User: The target is a PemK/MazF family toxin from a type II toxin-antitoxin system of Synechococcales, and the binder is an antibody Fv. How does the starting design sit on it?

Target: MAERGRLYLWPRNRSLGDSKARPVLVIAPDVATRHSRRWVVLPLSTEQRLGSNPLAYMLEPSPSNGLRQTSFVMTWLPTAVHADQLQGPLGRLAAGELKAITAAVIQSLDLHCQEPWQPNGDQR

Starting design: VH: EVQLVQSGAEVKKPGSSVKVSCKASGYTFTEHHIHWVRQAPGQGLEWIGEIFPVAGITNYNQKFKDRATLTVDKSTSTAYMELSSLRSEDTAVYYCARIYDDEGGYPAFDIWGQGTLVTVSS VL: DIQMTQSPSSVSASVGDRVTITCKASQGIKKYLAWYQQKPGKSPKLLIYATGNLGSGVPSRFSDSGSGTDFTLTISSLQPEDFATYFCQQLYRWPLTFGGGTKVEIK

Backbone model:
């Protein structure tokens, strides 16, 4: 089962100013999650001001995602976590939601690929 | 083999409580929410609530919020549903079910317990 | 709460018949719908979910369609083991809700 698209609870994290556990979305691809216990995630927030931020992706609570409150994926804050600290999974996003969030991450980080990444140097 | 095995049938008097167990095997208990559903004789299915085992987080149908209590024991991979202040209309078969973690993000109840008949009579 | 209206409440059919069961949601649920089969004295068994995703061991004569509010389950050629009660369930929003059931009986 792919880890990308799963939501987990990440225990209280002082570096994000959290007073309690925070939901996070795994965005790391399977190749990364199979070779490392350091996973890239996107934190979620319930701060309602984020509703006007075009880079914050709104998720309503549902049985599929397991969220208890309307939450916003902060697509500009890709964060490395130690996977052993994650509690869950809490739930999973639909493929369409994950695609939209991926597009928002590309925009948040100004990731415009002019040429495909090639392993091993200049080979095309 | 993935299984949910429930405790046996119970006969209860009005006003009492019942606690039904649901033991999971064949999968990682903390990775799936457990849901509880009931079915009165000759009737349809009614959702009672769910529990997220790793965090103990619950969500209840408002109809049952004041009378139902969902708990887990992670060390035995067992979920429990307790229903208090029983009435005759609580006579039903009670099921536990596991929610399926589809990669596309579409859930379903893929594994059900065998059911526990609770009969409430004076 | 999202109400699930299932019809018909029962159908009498013969082996080999095509059977269609409908389920209507009171509001849009996208594809967050599952179908279950329940035989007398048994627990429900997952049949199909999210339009086109067959449960384990479910024969290809079972199919579904729909998105939004209107959903159908079709048995293309009814077999003796298909005489059962069928339920739809929405999993889009809390509380989870089921259709009233459709009993498929031998004619």

Expert: Numbering runs sequentially along each chain, and binder residues are marked heavy or light. Heavy E31, H33, F52 and V54 cover target Q87 to L90, while heavy I57 and T58 meet target R68. CDR-H3 reaches the target's N-terminus, S64 and R92. CDR-L3 lies along the target loop from E60 to P63.

All structures and binding effects here are predictions rather than measurements, and they may be mistaken.

User: The first step is light R93N, replacing an arginine that forms a salt bridge with target E60. What happens?

Expert: The variant is far inferior by the score, so the starting design remains the parent, the best so far on which each step builds. No reliable pose emerges. Asparagine is shorter and neutral, so losing the pairing with target E60 is a plausible cause.

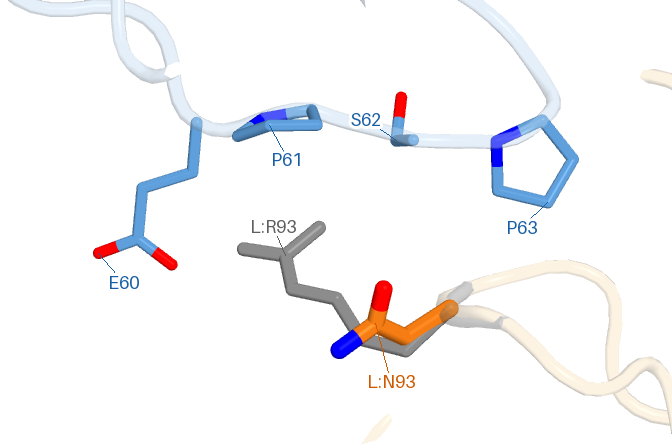
Light R93N is laid onto the parent's pose beside target E60 to P63, with the old side chain gray, the new one orange and target residues blue. Dashes in these pictures mark polar contacts in a single prediction; the text follows the consensus of the predictions, so the two can differ.

User: What about heavy E31P with heavy G105A? The glutamate rests on target P89, and the glycine grazes target S64 and R92 to A94.

Expert: By the score, this pair is far inferior, and it is dropped. The binder cannot be placed with confidence, so the new contacts are unknown and neither replacement can be singled out.

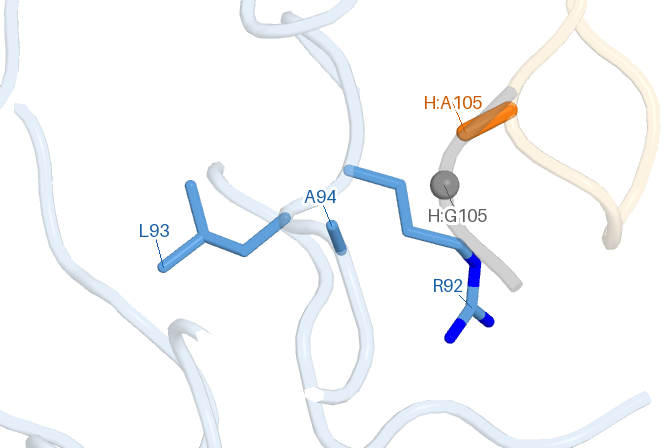
Heavy G105A is shown with target R92, L93 and A94.

User: And heavy G105S alone, at that same lightly touching CDR-H3 position?

Expert: It is also far inferior, and the parent stays. Serine adds a small polar side chain and restricts the backbone more than glycine, but the pose is too uncertain for contacts to explain the result.

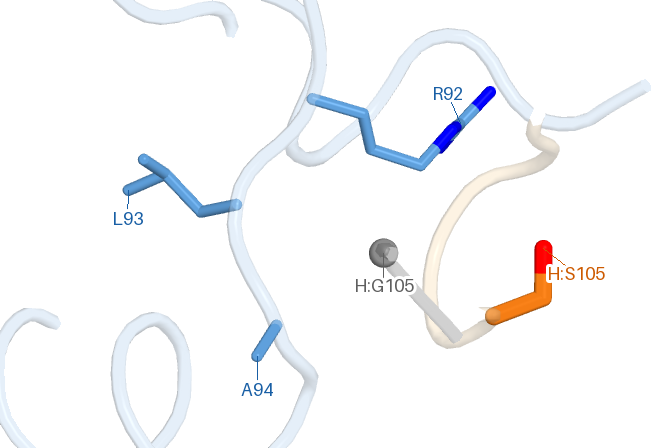
Heavy G105S is overlaid on the parent's pose near target R92, L93 and A94.

User: Heavy D101, in CDR-H3, forms salt bridges with target R6 and R92. How does heavy D101I fare?

Expert: It is superior by the score and becomes the parent. The isoleucine packs against target S64, which light Y32 no longer does, and both salt bridges go. Charged groups pay to shed water at an interface, so a nonpolar side chain may be the better bargain here despite the nearby arginines.

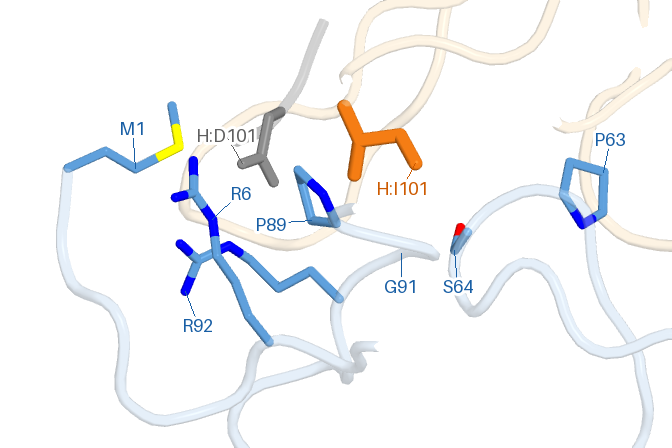
Heavy D101I appears among target M1, R6, P63, S64, P89, G91 and R92.

User: Light L96, in CDR-L3, sits against target P63. What does light L96V do?

Expert: The result is far superior by the score, and the valine is carried forward. It only brushes target P63, while heavy I99 now packs against that proline. Trimming the side chain probably lets the proline settle better between the two chains.

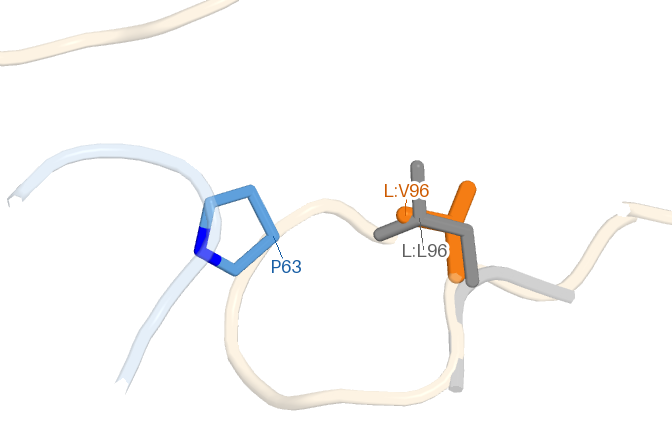
Light L96V is drawn beside target P63.

User: In this parent, light W94 lies against target P61, S62 and P63 and hydrogen-bonds to the backbone of target L67. What follows from light W94P?

Expert: A far inferior design by the score, so tryptophan stays. Proline merely skims those three loop residues, the hydrogen bond disappears, and heavy N59 loses its contact with target R68. The loop likely needs the broad indole ring and its NH donor, and proline offers neither.

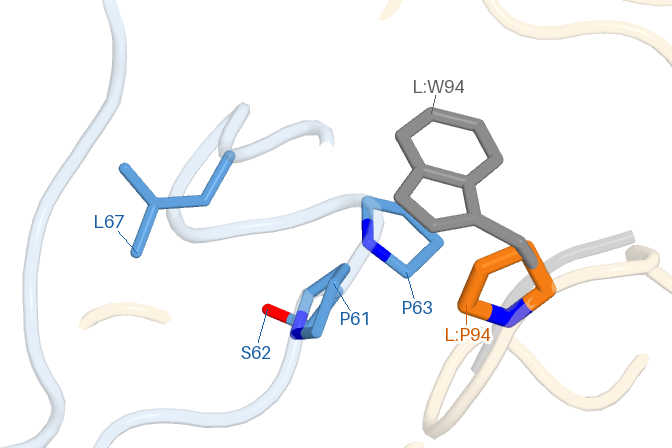
Light W94P is shown with target P61, S62, P63 and L67.

User: Light Y92 has only glancing contact with target S62 and P63. How about light Y92R?

Expert: The two designs are about level by the score, and the parent is kept. Arginine likewise just grazes target P61 to P63, which suggests that neither side chain contributes much to the interface.

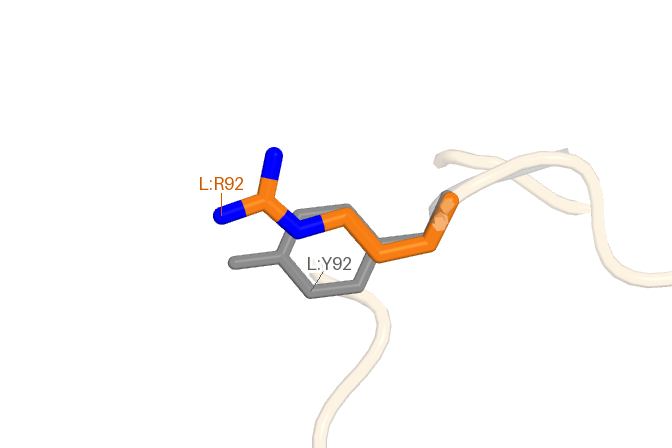
Light Y92R is shown with no target residue near enough to draw.

User: Heavy P107, in CDR-H3, rests on target S64. What is the effect of heavy P107I?

Expert: This replacement is far inferior by the score and is discarded. Isoleucine contacts target P63 as well as S64. Light V96 now meets that target proline, while heavy I99 and light L91 lose their packing on it. The added bulk may displace the target loop, or CDR-H3 may depend on proline's rigidity.

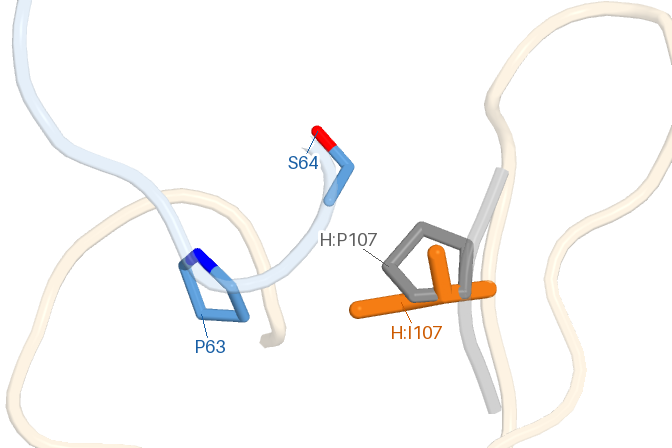
Heavy P107I appears next to target P63 and S64.

User: Heavy G105 now lightly touches target S64, R92 and L93. What does heavy G105D give?

Expert: Essentially a tie by the score, so glycine remains. The aspartate packs along target R92 to A94 and hydrogen-bonds to the backbone of target A94, while its own backbone bonds to target S64. These gains may be offset by the like charge of nearby target E97 and by lost packing from heavy I99 and P107. There is evidently room for a side chain, so size alone cannot explain the serine result.

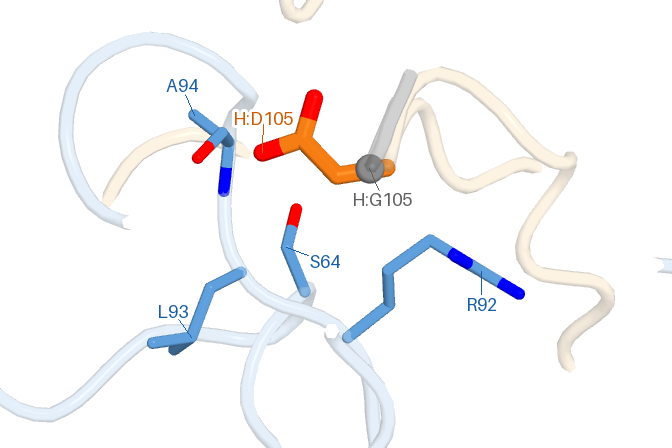
Heavy G105D is drawn with target S64, R92, L93 and A94.

User: Light R93 packs against target E60 in the current parent. How does light R93W compare?

Expert: By the score it is far inferior, and arginine is retained. Tryptophan still lies against target E60, so contact alone seems insufficient. Together with the asparagine result, this suggests a preference for a long, positive side chain beside that glutamate.

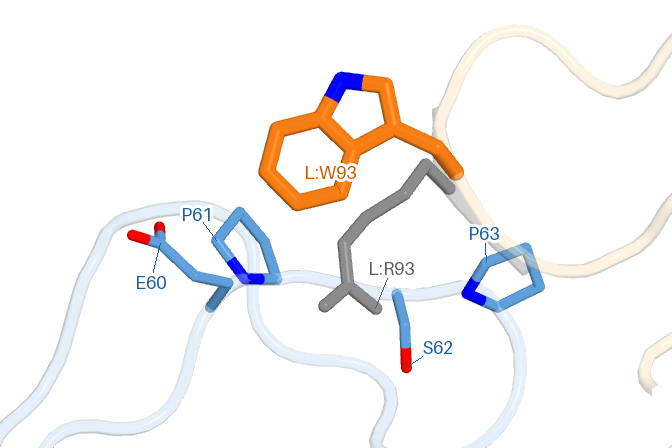
Light R93W is shown along target E60 to P63.

User: Suppose heavy D102V comes with light R93T. The aspartate brushes target M1 and R92, and the arginine lies on target E60.

Expert: The combination is inferior by the score and is not kept. Valine touches the same residues just as faintly, while threonine leaves target E60 and grazes P61 and P63. Heavy G105 gains a backbone hydrogen bond to target S64, but heavy N59 lets go of target R68, and heavy E103 of target M1 and A2. Losing the arginine would fit the earlier steps as a cause, though this pair does not isolate it.

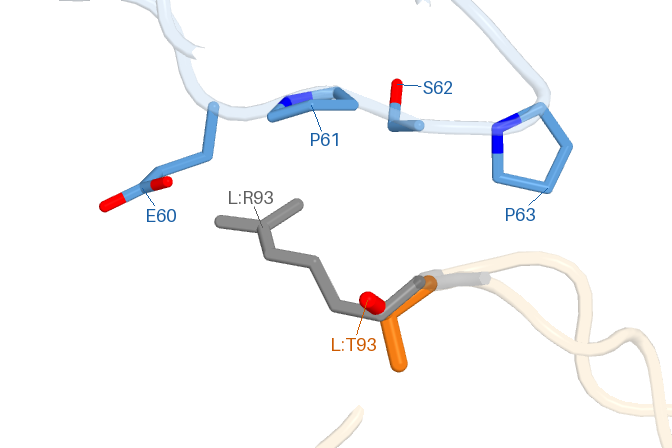
Light R93T appears beside target E60 to P63.

User: What about heavy V54A with heavy Y100W? The valine, in CDR-H2, contacts target Q87, and the tyrosine, in CDR-H3, contacts target M1.

Expert: Together they are superior by the score, and both enter the parent. Alanine still packs against target Q87 and adds a hydrogen bond to it through its own backbone. Tryptophan has no consistent target contact. The smaller alanine may let CDR-H2 approach more closely, but the gain cannot be assigned to either replacement alone.

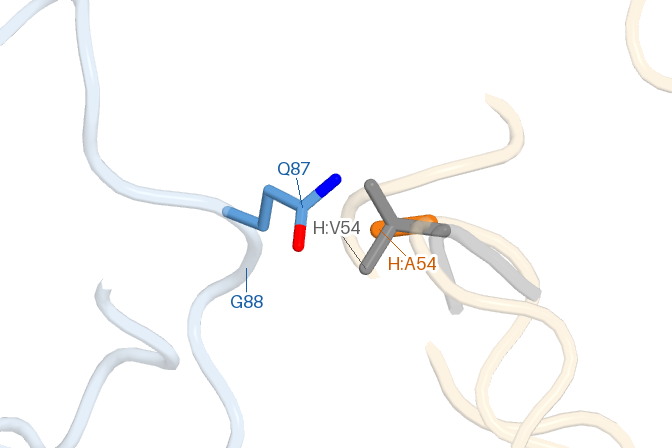
Heavy V54A is drawn with target Q87 and G88.

User: Heavy H33, in CDR-H1, leans on target L90 and hydrogen-bonds to its backbone. Where does heavy H33F land?

Expert: It is inferior to the parent by the score, so histidine stays. Phenylalanine packs against target G66 and L90, and heavy F52 trades contact with target P89 for Q87. The new ring cannot make the hydrogen bond, and its extra packing probably fails to compensate.

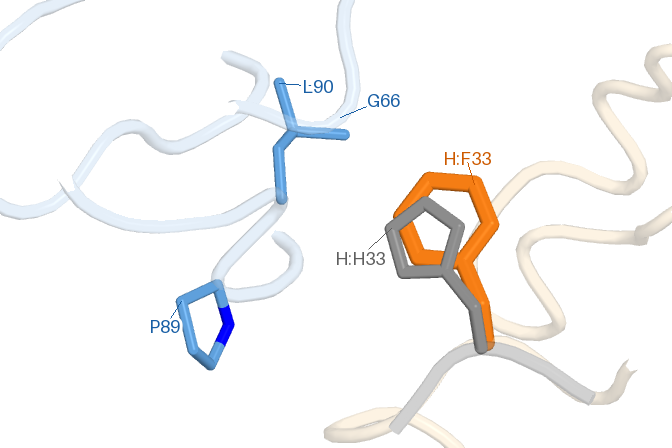
Heavy H33F is shown among target G66, P89 and L90.

User: Heavy N59 sits against target R68, and heavy I101 against target S64 and G91. What happens with heavy N59V plus heavy I101E?

Expert: That design is far inferior by the score, leaving the parent unchanged. Both positions keep their packing partners, and glutamate adds a hydrogen bond to the backbone of target R92. Light Y32 gains contact with target S64 and light V96 with target P63, while heavy H33 stops packing on target L90. A cost for burying an acid would agree with the heavy D101I step, but the valine may also contribute.

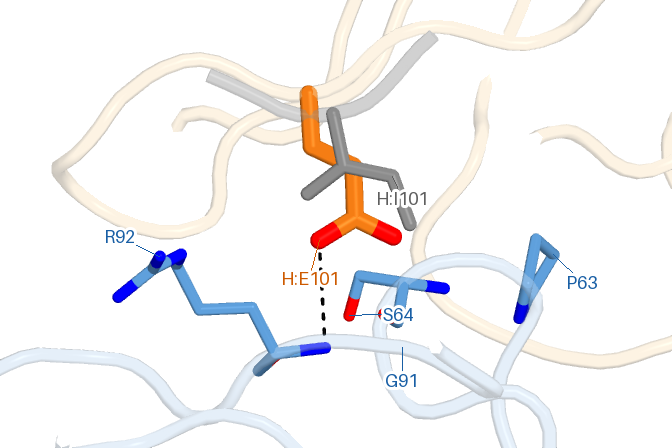
Heavy I101E appears with target P63, S64, G91 and R92.

User: Light V96 only skims target P63. What does light V96F do?

Expert: Phenylalanine is far inferior by the score, and valine is kept. The ring packs against target P63, but heavy I99 and light L91 no longer do, and heavy H33 loses its hydrogen bond to target L90. With valine ahead of both leucine and phenylalanine, bulk here likely keeps the target proline from seating.

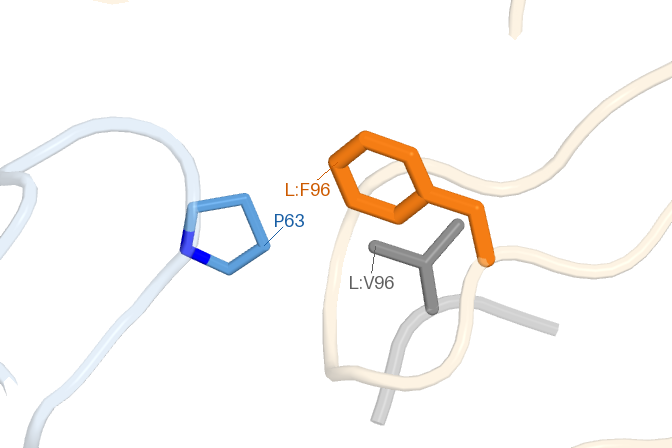
Light V96F is drawn next to target P63.

User: Which design is best overall?

Expert: The one carrying heavy V54A, Y100W and D101I with light L96V. It is far superior to the start by the score, and its interface is predicted with confidence.

Final design: VH: EVQLVQSGAEVKKPGSSVKVSCKASGYTFTEHHIHWVRQAPGQGLEWIGEIFPAAGITNYNQKFKDRATLTVDKSTSTAYMELSSLRSEDTAVYYCARIWIDEGGYPAFDIWGQGTLVTVSS VL: DIQMTQSPSSVSASVGDRVTITCKASQGIKKYLAWYQQKPGKSPKLLIYATGNLGSGVPSRFSDSGSGTDFTLTISSLQPEDFATYFCQQLYRWPVTFGGGTKVEIK

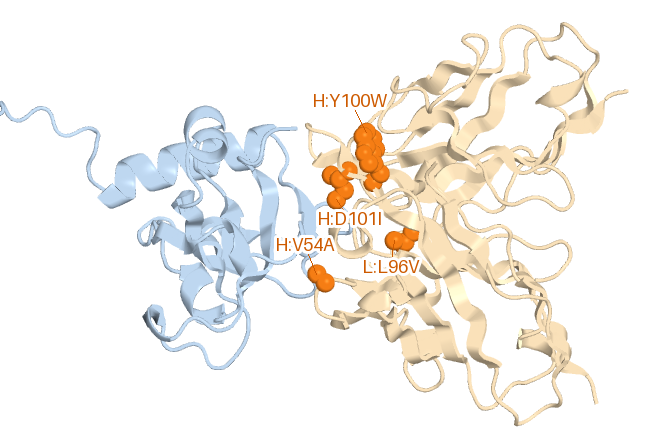
The whole final complex shows the target in pale blue and the binder in pale orange, with side chains that differ from the start as orange spheres.

User: What does this target want from a binder?

Expert: The predictions favor an uncrowded seat for target P63, lined by heavy I99, light L91 and light W94, with a small valine at light 96. Along the same target loop, they favor arginine at light 93 beside target E60, tryptophan at light 94 bonding to the backbone of target L67, and nonpolar heavy I101 and P107 against target S64.

On target Q87 to L90, they favor a hydrogen-bonding histidine at heavy 33, alongside packing from heavy E31 and F52. Heavy A54 and W100 are supported only as a pair. Heavy I57 and N59 cover target R68, and heavy E103 meets target M1. Light 92 tolerates arginine, and heavy 105 tolerates aspartate but not serine.

The predictions argue against extra bulk at light 96 or heavy 107, against removing light R93 or W94, and probably against an acid at heavy 101. An added contact or salt bridge does not by itself mean stronger predicted binding, especially when it disturbs the packing around target P63.